Antibody Fv design against the ARHGEF7 calponin-homology domain

This site on the calponin-homology domain of human Rho guanine nucleotide exchange factor 7 (ARHGEF7) posed a problem of mixed chemistry. Its helices and loops placed arginines and glutamates close to leucines, prolines and a phenylalanine, so a binder had to accommodate both signs of charge alongside nonpolar surface.

Target sequence: MNSAEQTVTWLITLGVLESPKKTISDPEGFLQASLKDGVVLCRLLERLLPGTIEKVYPEPRSESECLSNIREFLRGCGASLRLELLFPPSQPPQHLVTTILLSASTFDANDLYQGQNFNKVLSSLVTLNKVTA

Starting Fv: VH: QVQLQQSGPRLVRPSQTLSLTCAISGDSISKRLSILSWIRQSPSRGLEWLGRTYLRSGWVNDYAVSVKSRITVNPDTSRNQFTLQLNSVTPEDTALYYCARFSVRTVAFDIWGQGTLVTVSS VL: QSALTQPASVSGSPGQSITISCTGTSSEFGDDGYVSWYQQHPDKAPKVLLYEVNKRPSGVSSRFSGSKSGNTASLTISGLQAEDQADYHCSSLNDDFIAVFGGGTKLTVL

This is the structural model for those sequences.
Amino acid sequence: MNSAEQTVTWLITLGVLESPKKTISDPEGFLQASLKDGVVLCRLLERLLPGTIEKVYPEPRSESECLSNIREFLRGCGASLRLELLFPPSQPPQHLVTTILLSASTFDANDLYQGQNFNKVLSSLVTLNKVTA
Amino acid sequence: QVQLQQSGPRLVRPSQTLSLTCAISGDSISKRLSILSWIRQSPSRGLEWLGRTYLRSGWVNDYAVSVKSRITVNPDTSRNQFTLQLNSVTPEDTALYYCARFSVRTVAFDIWGQGTLVTVSS
Amino acid sequence: QSALTQPASVSGSPGQSITISCTGTSSEFGDDGYVSWYQQHPDKAPKVLLYEVNKRPSGVSSRFSGSKSGNTASLTISGLQAEDQADYHCSSLNDDFIAVFGGGTKLTVL
């Protein structure tokens, strides 16, 4: 099972992505289309790190609303790293590694929305799946 | 829009406990990126950070050294509020008390309560 | 508790620019150098004006700008208006990640 198939399966198992009605012949294309409006990414981050998402357009109607959702996900990742660095616990939490990796895997919103470099998006999600397993 | 609304008595006698409440509307108290804080202001001390509560695996508290022996900050998730208790007050505790949200996103106090002037006097 | 140093007062005429300084030790500013500024009108709560040295929240005029060099942060207000007459406070996170505030600066617009 390739990285895109594993990522689709993971997101469906988490309940943030709906199961497709048909067999997926192009998992990477399906994933890019499914993530493009930023809603699934915001659900993912809220599932993994509750309280990190503030503003989401749940049914975005424009490019700017989709980009806003994707940027909300990216800001949530960065803020989670900042939380770990500014308010370190007396014992290091396991999710410090997750927060660092999320920030280090930063992609631009148009890498996803316009597909300019979807490999960055996929690499970020693969890393997140491995660290949270 | 998120708002902080304060309540509590304006006059407290020396040696008693000052108790203030900050209610949150428009958002949940249980947001990991929101650090819930108490700050007071007086002519002699300016703005003075007193303490905070915030959610990690459980609720964590940090208090200013100057009040650490007398202060308690408690979240009340069922009422979406957090409280300040300051024991054994003296006239030096007379101040304008604010609750405020410190946002991890901005590293700033981006939402403030309206303020409560507390006078400690016999 | 430590405090950042601000001038007690500054004044300027409408249309002028003024700068308010905020000076502390390296430990008072912390390694990350997060500085925020607050505007406080009489009988009102403080309102965040700048965060992360020079970033403006939505709704804050571009007449407000910030900078930091070494252990001195600065707030600059250009094109002074009567409504800018207020108290201004700086703040940072120290090395223990505790918020510290400046003593405040009273701005008078003449």
């Amino acid at each position: 099972m390739n990285s895109a198939e594993q990522t689709v399966t993971w997101l469906i198992t988490l309940g943030v992505l709906e199961s497709p009605k048909k067999t997926i012949s192009d998992p990477e294309g399906f994933l890019q289309a499914s993530l493009k409006d930023g809603v699934v990414l915001c659900r993912l981050l809220e599932r993994l790190l509750p309280g990190t998402i503030e503003k989401v357009y749940p049914e975005p109607r424009s490019e700017s609303e989709c980009l806003s959702n994707i940027r909300e996900f990216l800001r949530g990742c960065g803020a989670s790293l900042r939380l770990e660095l500014l308010f370190p616990p007396s014992q290091p939490p396991q999710h410090l590694v997750t927060t660092i990796l999320l920030s280090a895997s930063t992609f631009d919103a148009n890498d996803l929305y316009q597909g300019q470099n979807f490999n960055k998006v996929l690499s970020s999600l693969v890393t997140l799946n491995k660290v949270t397993a | 829009q998120v708002q902080l609304q304060q309540s509590g008595p304006r006059l407290v006698r020396p040696s008693q406990t000052l108790s203030l409440t900050c209610a949150i509307s428009g958002d949940s108290i249980s947001k990991r990126l929101s650090i819930l804080s108490w700050i007071r202001q007086s002519p002699s001390r300016g703005l003075e950070w007193l303490g905070r509560t915030y959610l990690r695996s459980g609720w964590v508290n940090d208090y200013a050294v100057s009040v650490k022996s007398r202060i308690t900050v408690n979240p009340d998730t069922s009422r979406n509020q957090f409280t300040l208790q300051l024991n054994s007050v003296t006239p030096e505790d007379t101040a304008l008390y604010y609750c405020a949200r410190f946002s991890v996103r901005t590293v700033a106090f981006d939402i403030w309560g309206q303020g409560t002037l507390v006078t400690v006097s016999s | 508790q430590s405090a950042l140093t601000q001038p007690a007062s500054v004044s300027g005429s409408p249309g002028q620019s003024i700068t308010i300084s905020c000076t502390g030790t390296s430990s008072e500013f912390g390694d990350d150098g997060y500085v925020s500024w607050y505007q406080q009108h009489p009988d009102k709560a403080p309102k965040v004006l700048l965060y992360e040295v020079n970033k403006r929240p939505s709704g804050v005029s571009s007449r407000f700008s910030g900078s930091k060099s070494g252990n001195t942060a600065s707030l600059t207000i250009s094109g002074l208006q009567a409504e800018d007459q207020a108290d201004y406070h700086c703040s940072s996170l120290n090395d223990d990640f505790i918020a510290v505030f400046g003593g405040g600066t009273k701005l008078t617009v003449l």

All structures were computed, and each reported effect came from a model's assessment of the interface, with nothing measured. The prefixes H: and L: mark the antibody's heavy and light chains, and unprefixed residues belong to the target. Numbering runs sequentially along each chain and follows no antibody scheme. Each variant was built on the current lead, meaning the best design up to that point, and compared with it.

Variant 1. H:Lys31Ser was predicted to be unfavorable for binding. In CDR-H1, the lysine had rested against Gly51 in a target loop, whereas the serine hydrogen-bonded to that residue's backbone. Elsewhere, H:Arg105 lost its salt bridge to Glu72 and its hydrogen bond to Thr52. The new polar contacts apparently did not make up for these losses and the shorter side chain, and the starting design remained the lead.

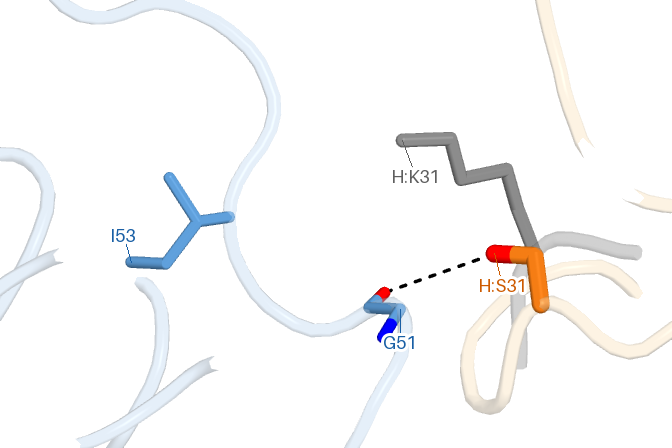
H:Lys31Ser near Gly51 and Ile53, with the old side chain in gray, the new one in orange and target residues in blue. Throughout, dashed lines are the polar contacts of just the one model drawn; only those that persist from model to model count as bonds in the text.

Variant 2. All told, the variant carrying H:Arg105Glu and L:Phe97Ser was predicted to bind slightly more strongly. H:Arg105 in CDR-H3 had paired with Glu54 and Glu72 but lay close to the like charge of Arg75. Glutamate reversed this arrangement, forming a salt bridge with Arg75 while sitting near Glu54. In CDR-L3, the phenylalanine's packing against Leu86 and Pro88 gave way to a serine that touched Phe87 and hydrogen-bonded to the Leu86 backbone. Either exchange could have supplied the small gain, and both were carried forward.

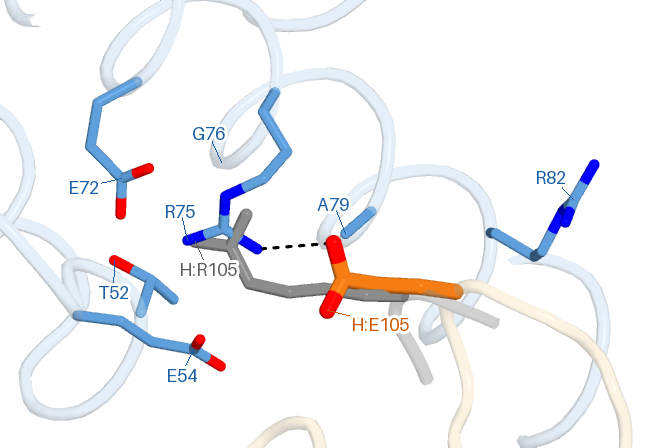
H:Arg105Glu among target residues including Glu54, Glu72, Arg75 and Arg82.

Variant 3. Predicted binding after H:Val107Trp was weaker. The tryptophan in CDR-H3 kept the valine's contacts with Arg82 and Leu86 and also reached Phe87. However, H:Phe102 lost contact with Phe87, H:Arg56 lost its hydrogen bond to that residue's backbone, and L:Tyr34 came off Leu86. The large ring probably displaced neighbors that already fitted this patch, and valine was retained.

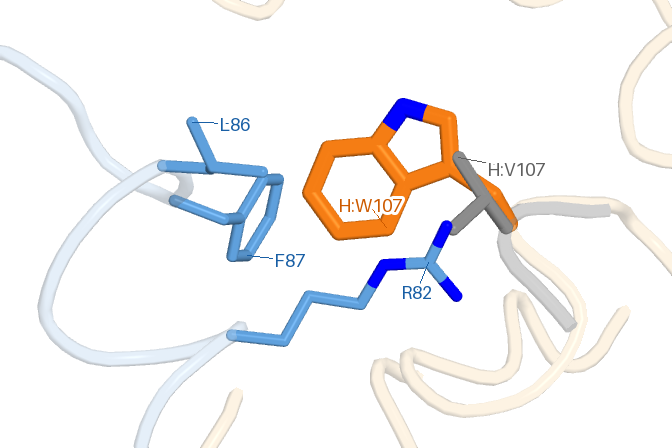
H:Val107Trp beside Arg82, Leu86 and Phe87.

Variant 4. With H:Leu33Asn, H:Arg52Leu and H:Arg56Val, modelled binding fell short of the current lead's. The asparagine stayed against Ala79 and hydrogen-bonded to Glu54, but gave up the leucine's contact with Leu83. In CDR-H2, H:Leu52 only grazed Phe87, where the arginine had packed, and H:Val56 could replace neither the salt bridge to Glu84 nor the hydrogen bond to the Phe87 backbone. Lost reach and lost nonpolar contact were both plausible causes. None of the mutations was kept.

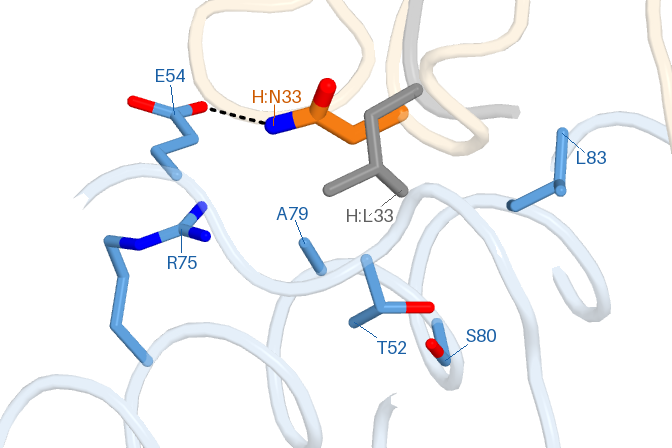
H:Leu33Asn with target residues including Glu54, Ala79 and Leu83.

Variant 5. As a variant of the current lead, L:Glu52Tyr was a weaker predicted binder. The CDR-L2 glutamate had formed a salt bridge with Arg82, and tyrosine offered an uncharged hydrogen bond in its place. H:Val107 and L:Tyr34 also stopped packing against Arg82. This suggested that the arginine was better served by a compact, negative partner, and the glutamate stayed.

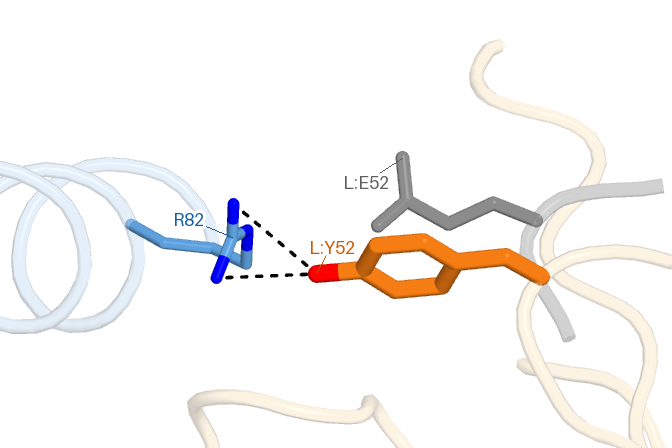
L:Glu52Tyr next to Arg82.

Variant 6. The combination of H:Arg32Pro, H:Leu33Met and H:Arg52Tyr tended to leave predicted binding alone. Proline lay against Gly51 and Thr52, where the arginine had met Leu49 and Pro50. Methionine kept Ala79 while exchanging Leu83 for Thr52 and Ser80, and tyrosine took over the contact with Phe87. These positions seemed to accept other ways of covering the surface, although gains and losses may have cancelled. The lead was unchanged.

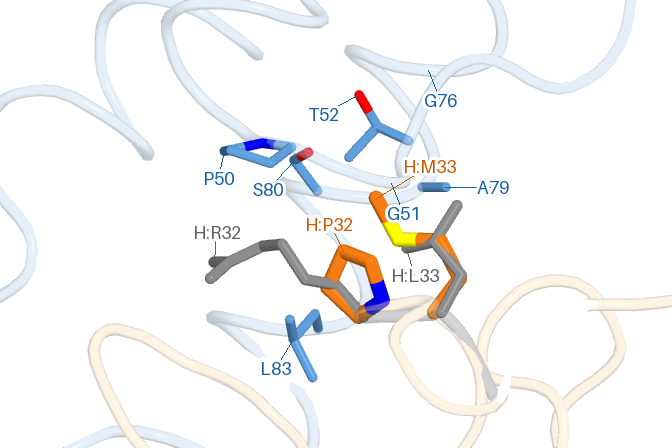
H:Arg32Pro and H:Leu33Met near Pro50, Gly51, Thr52, Ala79, Ser80 and Leu83.

Variant 7. Together, H:Lys31Arg, H:Ser103Arg and L:Asn94Thr were computed to be favorable for binding. H:Ser103 in CDR-H3 had made no lasting contact, but the longer, positive arginine formed a salt bridge with Glu54. H:Arg31 also lay against Glu54, whereas the lysine had touched Gly51. Neither L:Asn94 nor L:Thr94 engaged the target consistently. A likely explanation was that Glu54 regained the positive partner it had lost in variant 2, although no mutation was tested alone. All three entered the lead.

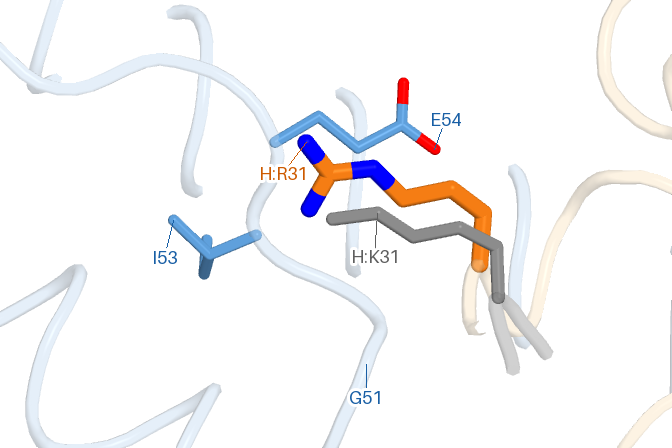
H:Lys31Arg alongside Gly51, Ile53 and Glu54.

Variant 8. All told, the variant with H:Leu33Ser, H:Val104Tyr and L:Glu52Gln was predicted to bind far more weakly. Serine traded the leucine's packing against Ala79 and Leu83 for a hydrogen bond to Glu54. The CDR-H3 tyrosine reached Arg75 and Ala79 but lost the valine's contact with Leu83, and the neutral glutamine let go of Arg82. Uncovering Leu83 while removing a salt bridge from Arg82 may have accounted for the size of the drop. The variant was discarded.

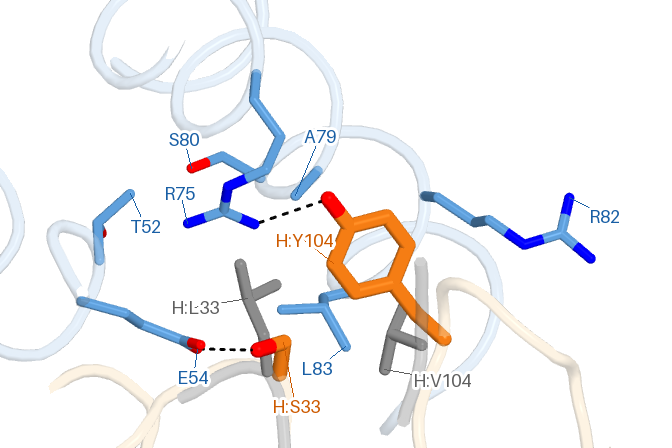
H:Val104Tyr and H:Leu33Ser with target residues including Glu54, Arg75, Ala79, Arg82 and Leu83.

Variant 9. Modelled binding after H:Arg32Phe, H:Ile35Trp and H:Val104Asp was far weaker. In the lead, H:Arg32 had touched Leu49, Gly51 and Leu83, H:Ile35 had met Phe87, and H:Val104 had sat against Arg82 and Leu83. The mutant could not be placed reliably on the target, so its contacts offered no explanation. Crowding by the rings, or a charge beside Leu83, remained conjecture, and the mutations were dropped.

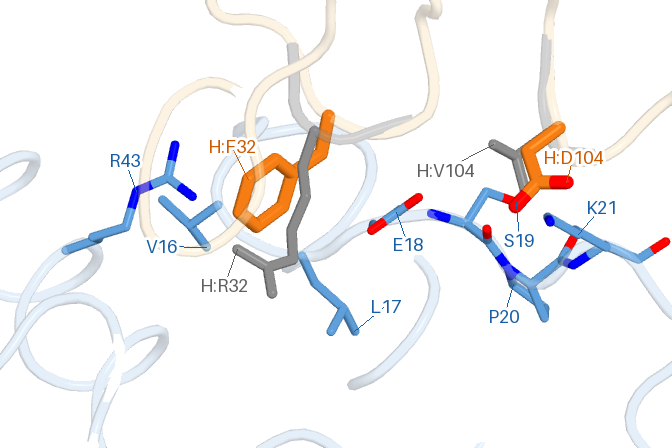
H:Arg32Phe and H:Val104Asp, with the previous binder overlaid on the new pose, near Val16 to Lys21 and Arg43.

Variant 10. The L:Asp32Asn variant's predicted binding roughly paralleled that of the current lead. Both side chains only brushed Leu86 from CDR-L1. The aspartate had no salt bridge with the target to lose, which probably explained why removing its charge mattered little. The lead kept aspartate.

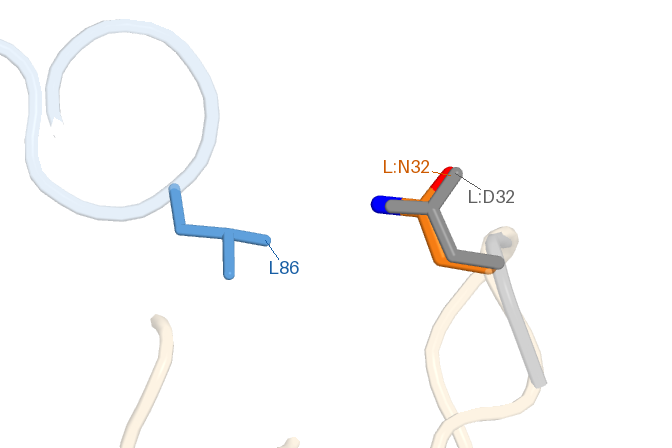
L:Asp32Asn beside Leu86.

Variant 11. With H:Arg31Lys, H:Glu105Asp and L:Ser97His, the Fv was a weaker binder in the prediction. The lysine returned to Gly51, giving up the arginine's contact with Glu54. Aspartate preserved the salt bridge to Arg75, and histidine kept the hydrogen bond to the Leu86 backbone but leaned on Leu86 instead of Phe87. With so much preserved, the contacts did not single out a cause. The lead stood.

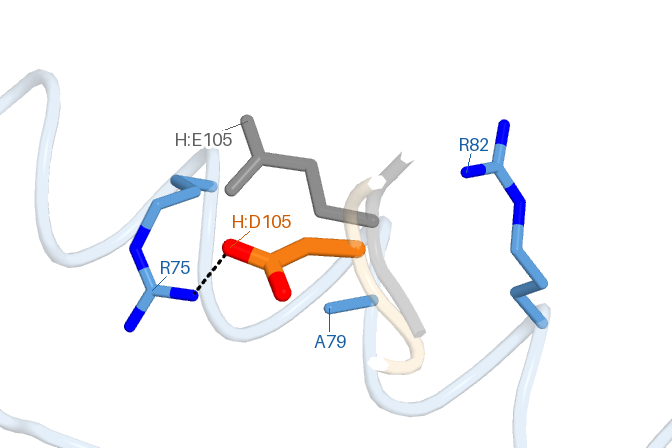
H:Glu105Asp near Arg75, Ala79 and Arg82.

Variant 12. The set of H:Arg31His, H:Val104Trp and H:Thr106Glu greatly worsened predicted binding. It replaced the arginine lying against Glu54, the valine over Arg82 and Leu83, and a threonine at the fringe of Arg82. No dependable binding geometry emerged, so new contacts could not be assigned, and the set was rejected. As in variants 8 and 9, a large loss accompanied replacement of H:Val104, again alongside other mutations.

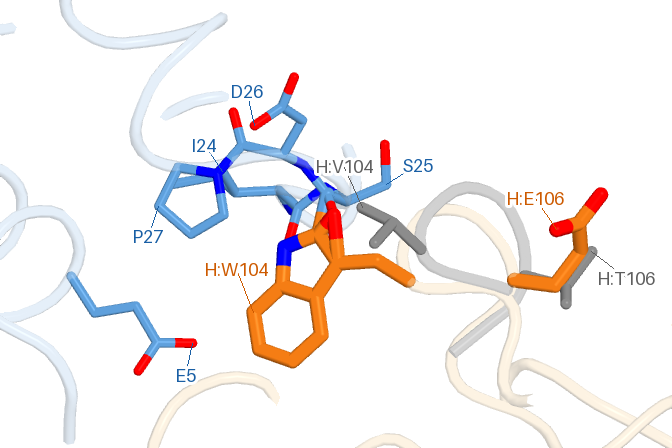
H:Val104Trp and H:Thr106Glu, with the previous binder overlaid on the new pose, near Glu5 and Ile24 to Pro27.

Variant 13. H:Ile35Met was predicted to be slightly favorable for binding. Both side chains reached Phe87 from CDR-H1, but the surrounding contacts shifted. L:Leu93 met Phe87 and L:Asp32 settled against Leu86, while H:Tyr54 left Phe87 and H:Arg32 left Leu83. The flexible, unbranched methionine may have allowed a somewhat better fit around the ring, and it was carried forward.

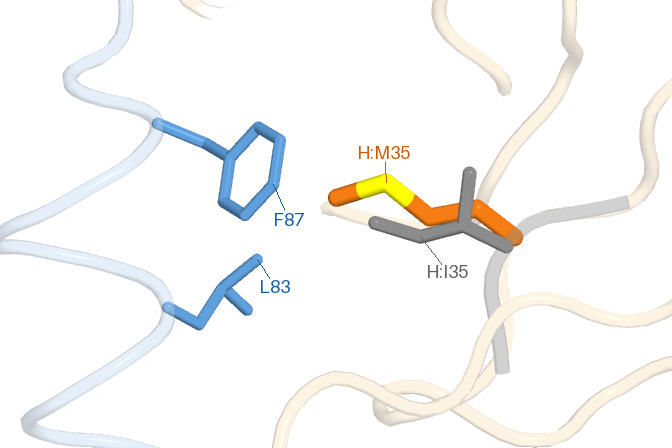
H:Ile35Met with Leu83 and Phe87.

Variant 14. All told, the variant with H:Met35Ile and H:Arg103Asn was expected to bind more weakly. The restored isoleucine still touched Phe87, but the asparagine made no persistent contact, and the salt bridge to Glu54 disappeared. Since methionine had brought only a slight gain, the clearer loss here suggested that H:Arg103 was useful despite its proximity to Arg75. Neither mutation was adopted.

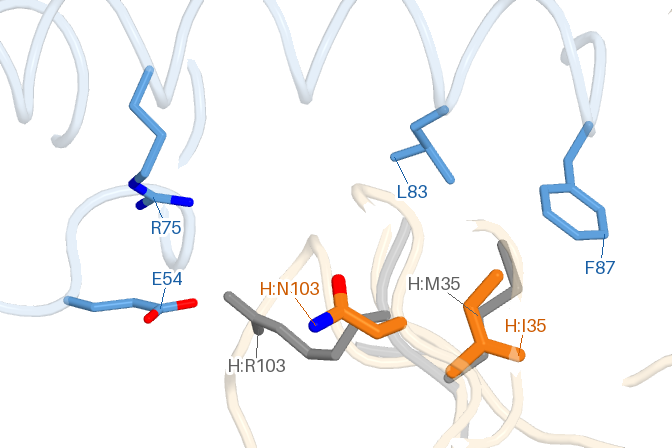
H:Met35Ile and H:Arg103Asn with Glu54, Arg75, Leu83 and Phe87.

The best design overall was variant 13, which differed from the start by H:Lys31Arg, H:Ile35Met, H:Ser103Arg, H:Arg105Glu, L:Asn94Thr and L:Phe97Ser. Its predicted binding was far better than that of the starting Fv, and its interface was modelled with confidence.

Final Fv: VH: QVQLQQSGPRLVRPSQTLSLTCAISGDSISRRLSMLSWIRQSPSRGLEWLGRTYLRSGWVNDYAVSVKSRITVNPDTSRNQFTLQLNSVTPEDTALYYCARFRVETVAFDIWGQGTLVTVSS VL: QSALTQPASVSGSPGQSITISCTGTSSEFGDDGYVSWYQQHPDKAPKVLLYEVNKRPSGVSSRFSGSKSGNTASLTISGLQAEDQADYHCSSLTDDSIAVFGGGTKLTVL

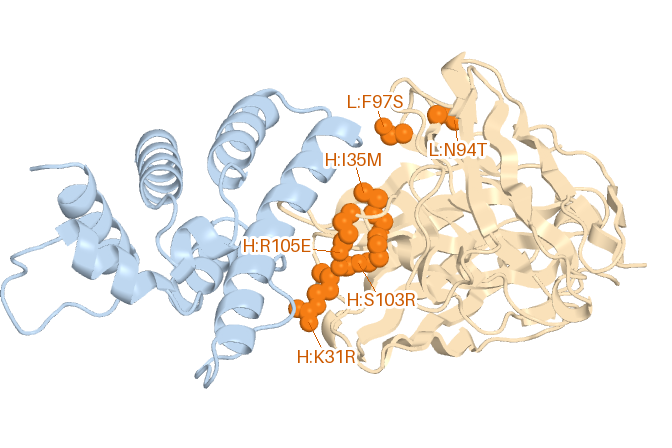
The whole final complex, with the target in pale blue, the binder in pale orange and side chains that differ from the start as orange spheres.

The predictions favored a binder that covered Ala79, Leu83, Leu86 and Phe87 with nonpolar side chains without crowding them. These were leucine or possibly methionine at H:33, methionine by a small margin at H:35, and compact valines at H:104 and H:107, supported by H:Phe102, L:Tyr34 and L:Leu93. Around that patch they favored matched charges: H:Arg103 and H:Arg31 at Glu54, H:Glu105 at Arg75, L:Glu52 at Arg82, and H:Arg56 at Glu84. Hydrogen bonds from H:Arg56 and L:Ser97 to the target backbone completed the arrangement.

Single mutations argued against serine at H:31, tryptophan at H:107 and tyrosine in place of the acid at L:52. With less certainty, because the mutations came in groups, the predictions also disfavored small polar residues at H:33, shorter neutral replacements for H:Arg56 or H:Arg103, and aromatic or acidic residues at H:104.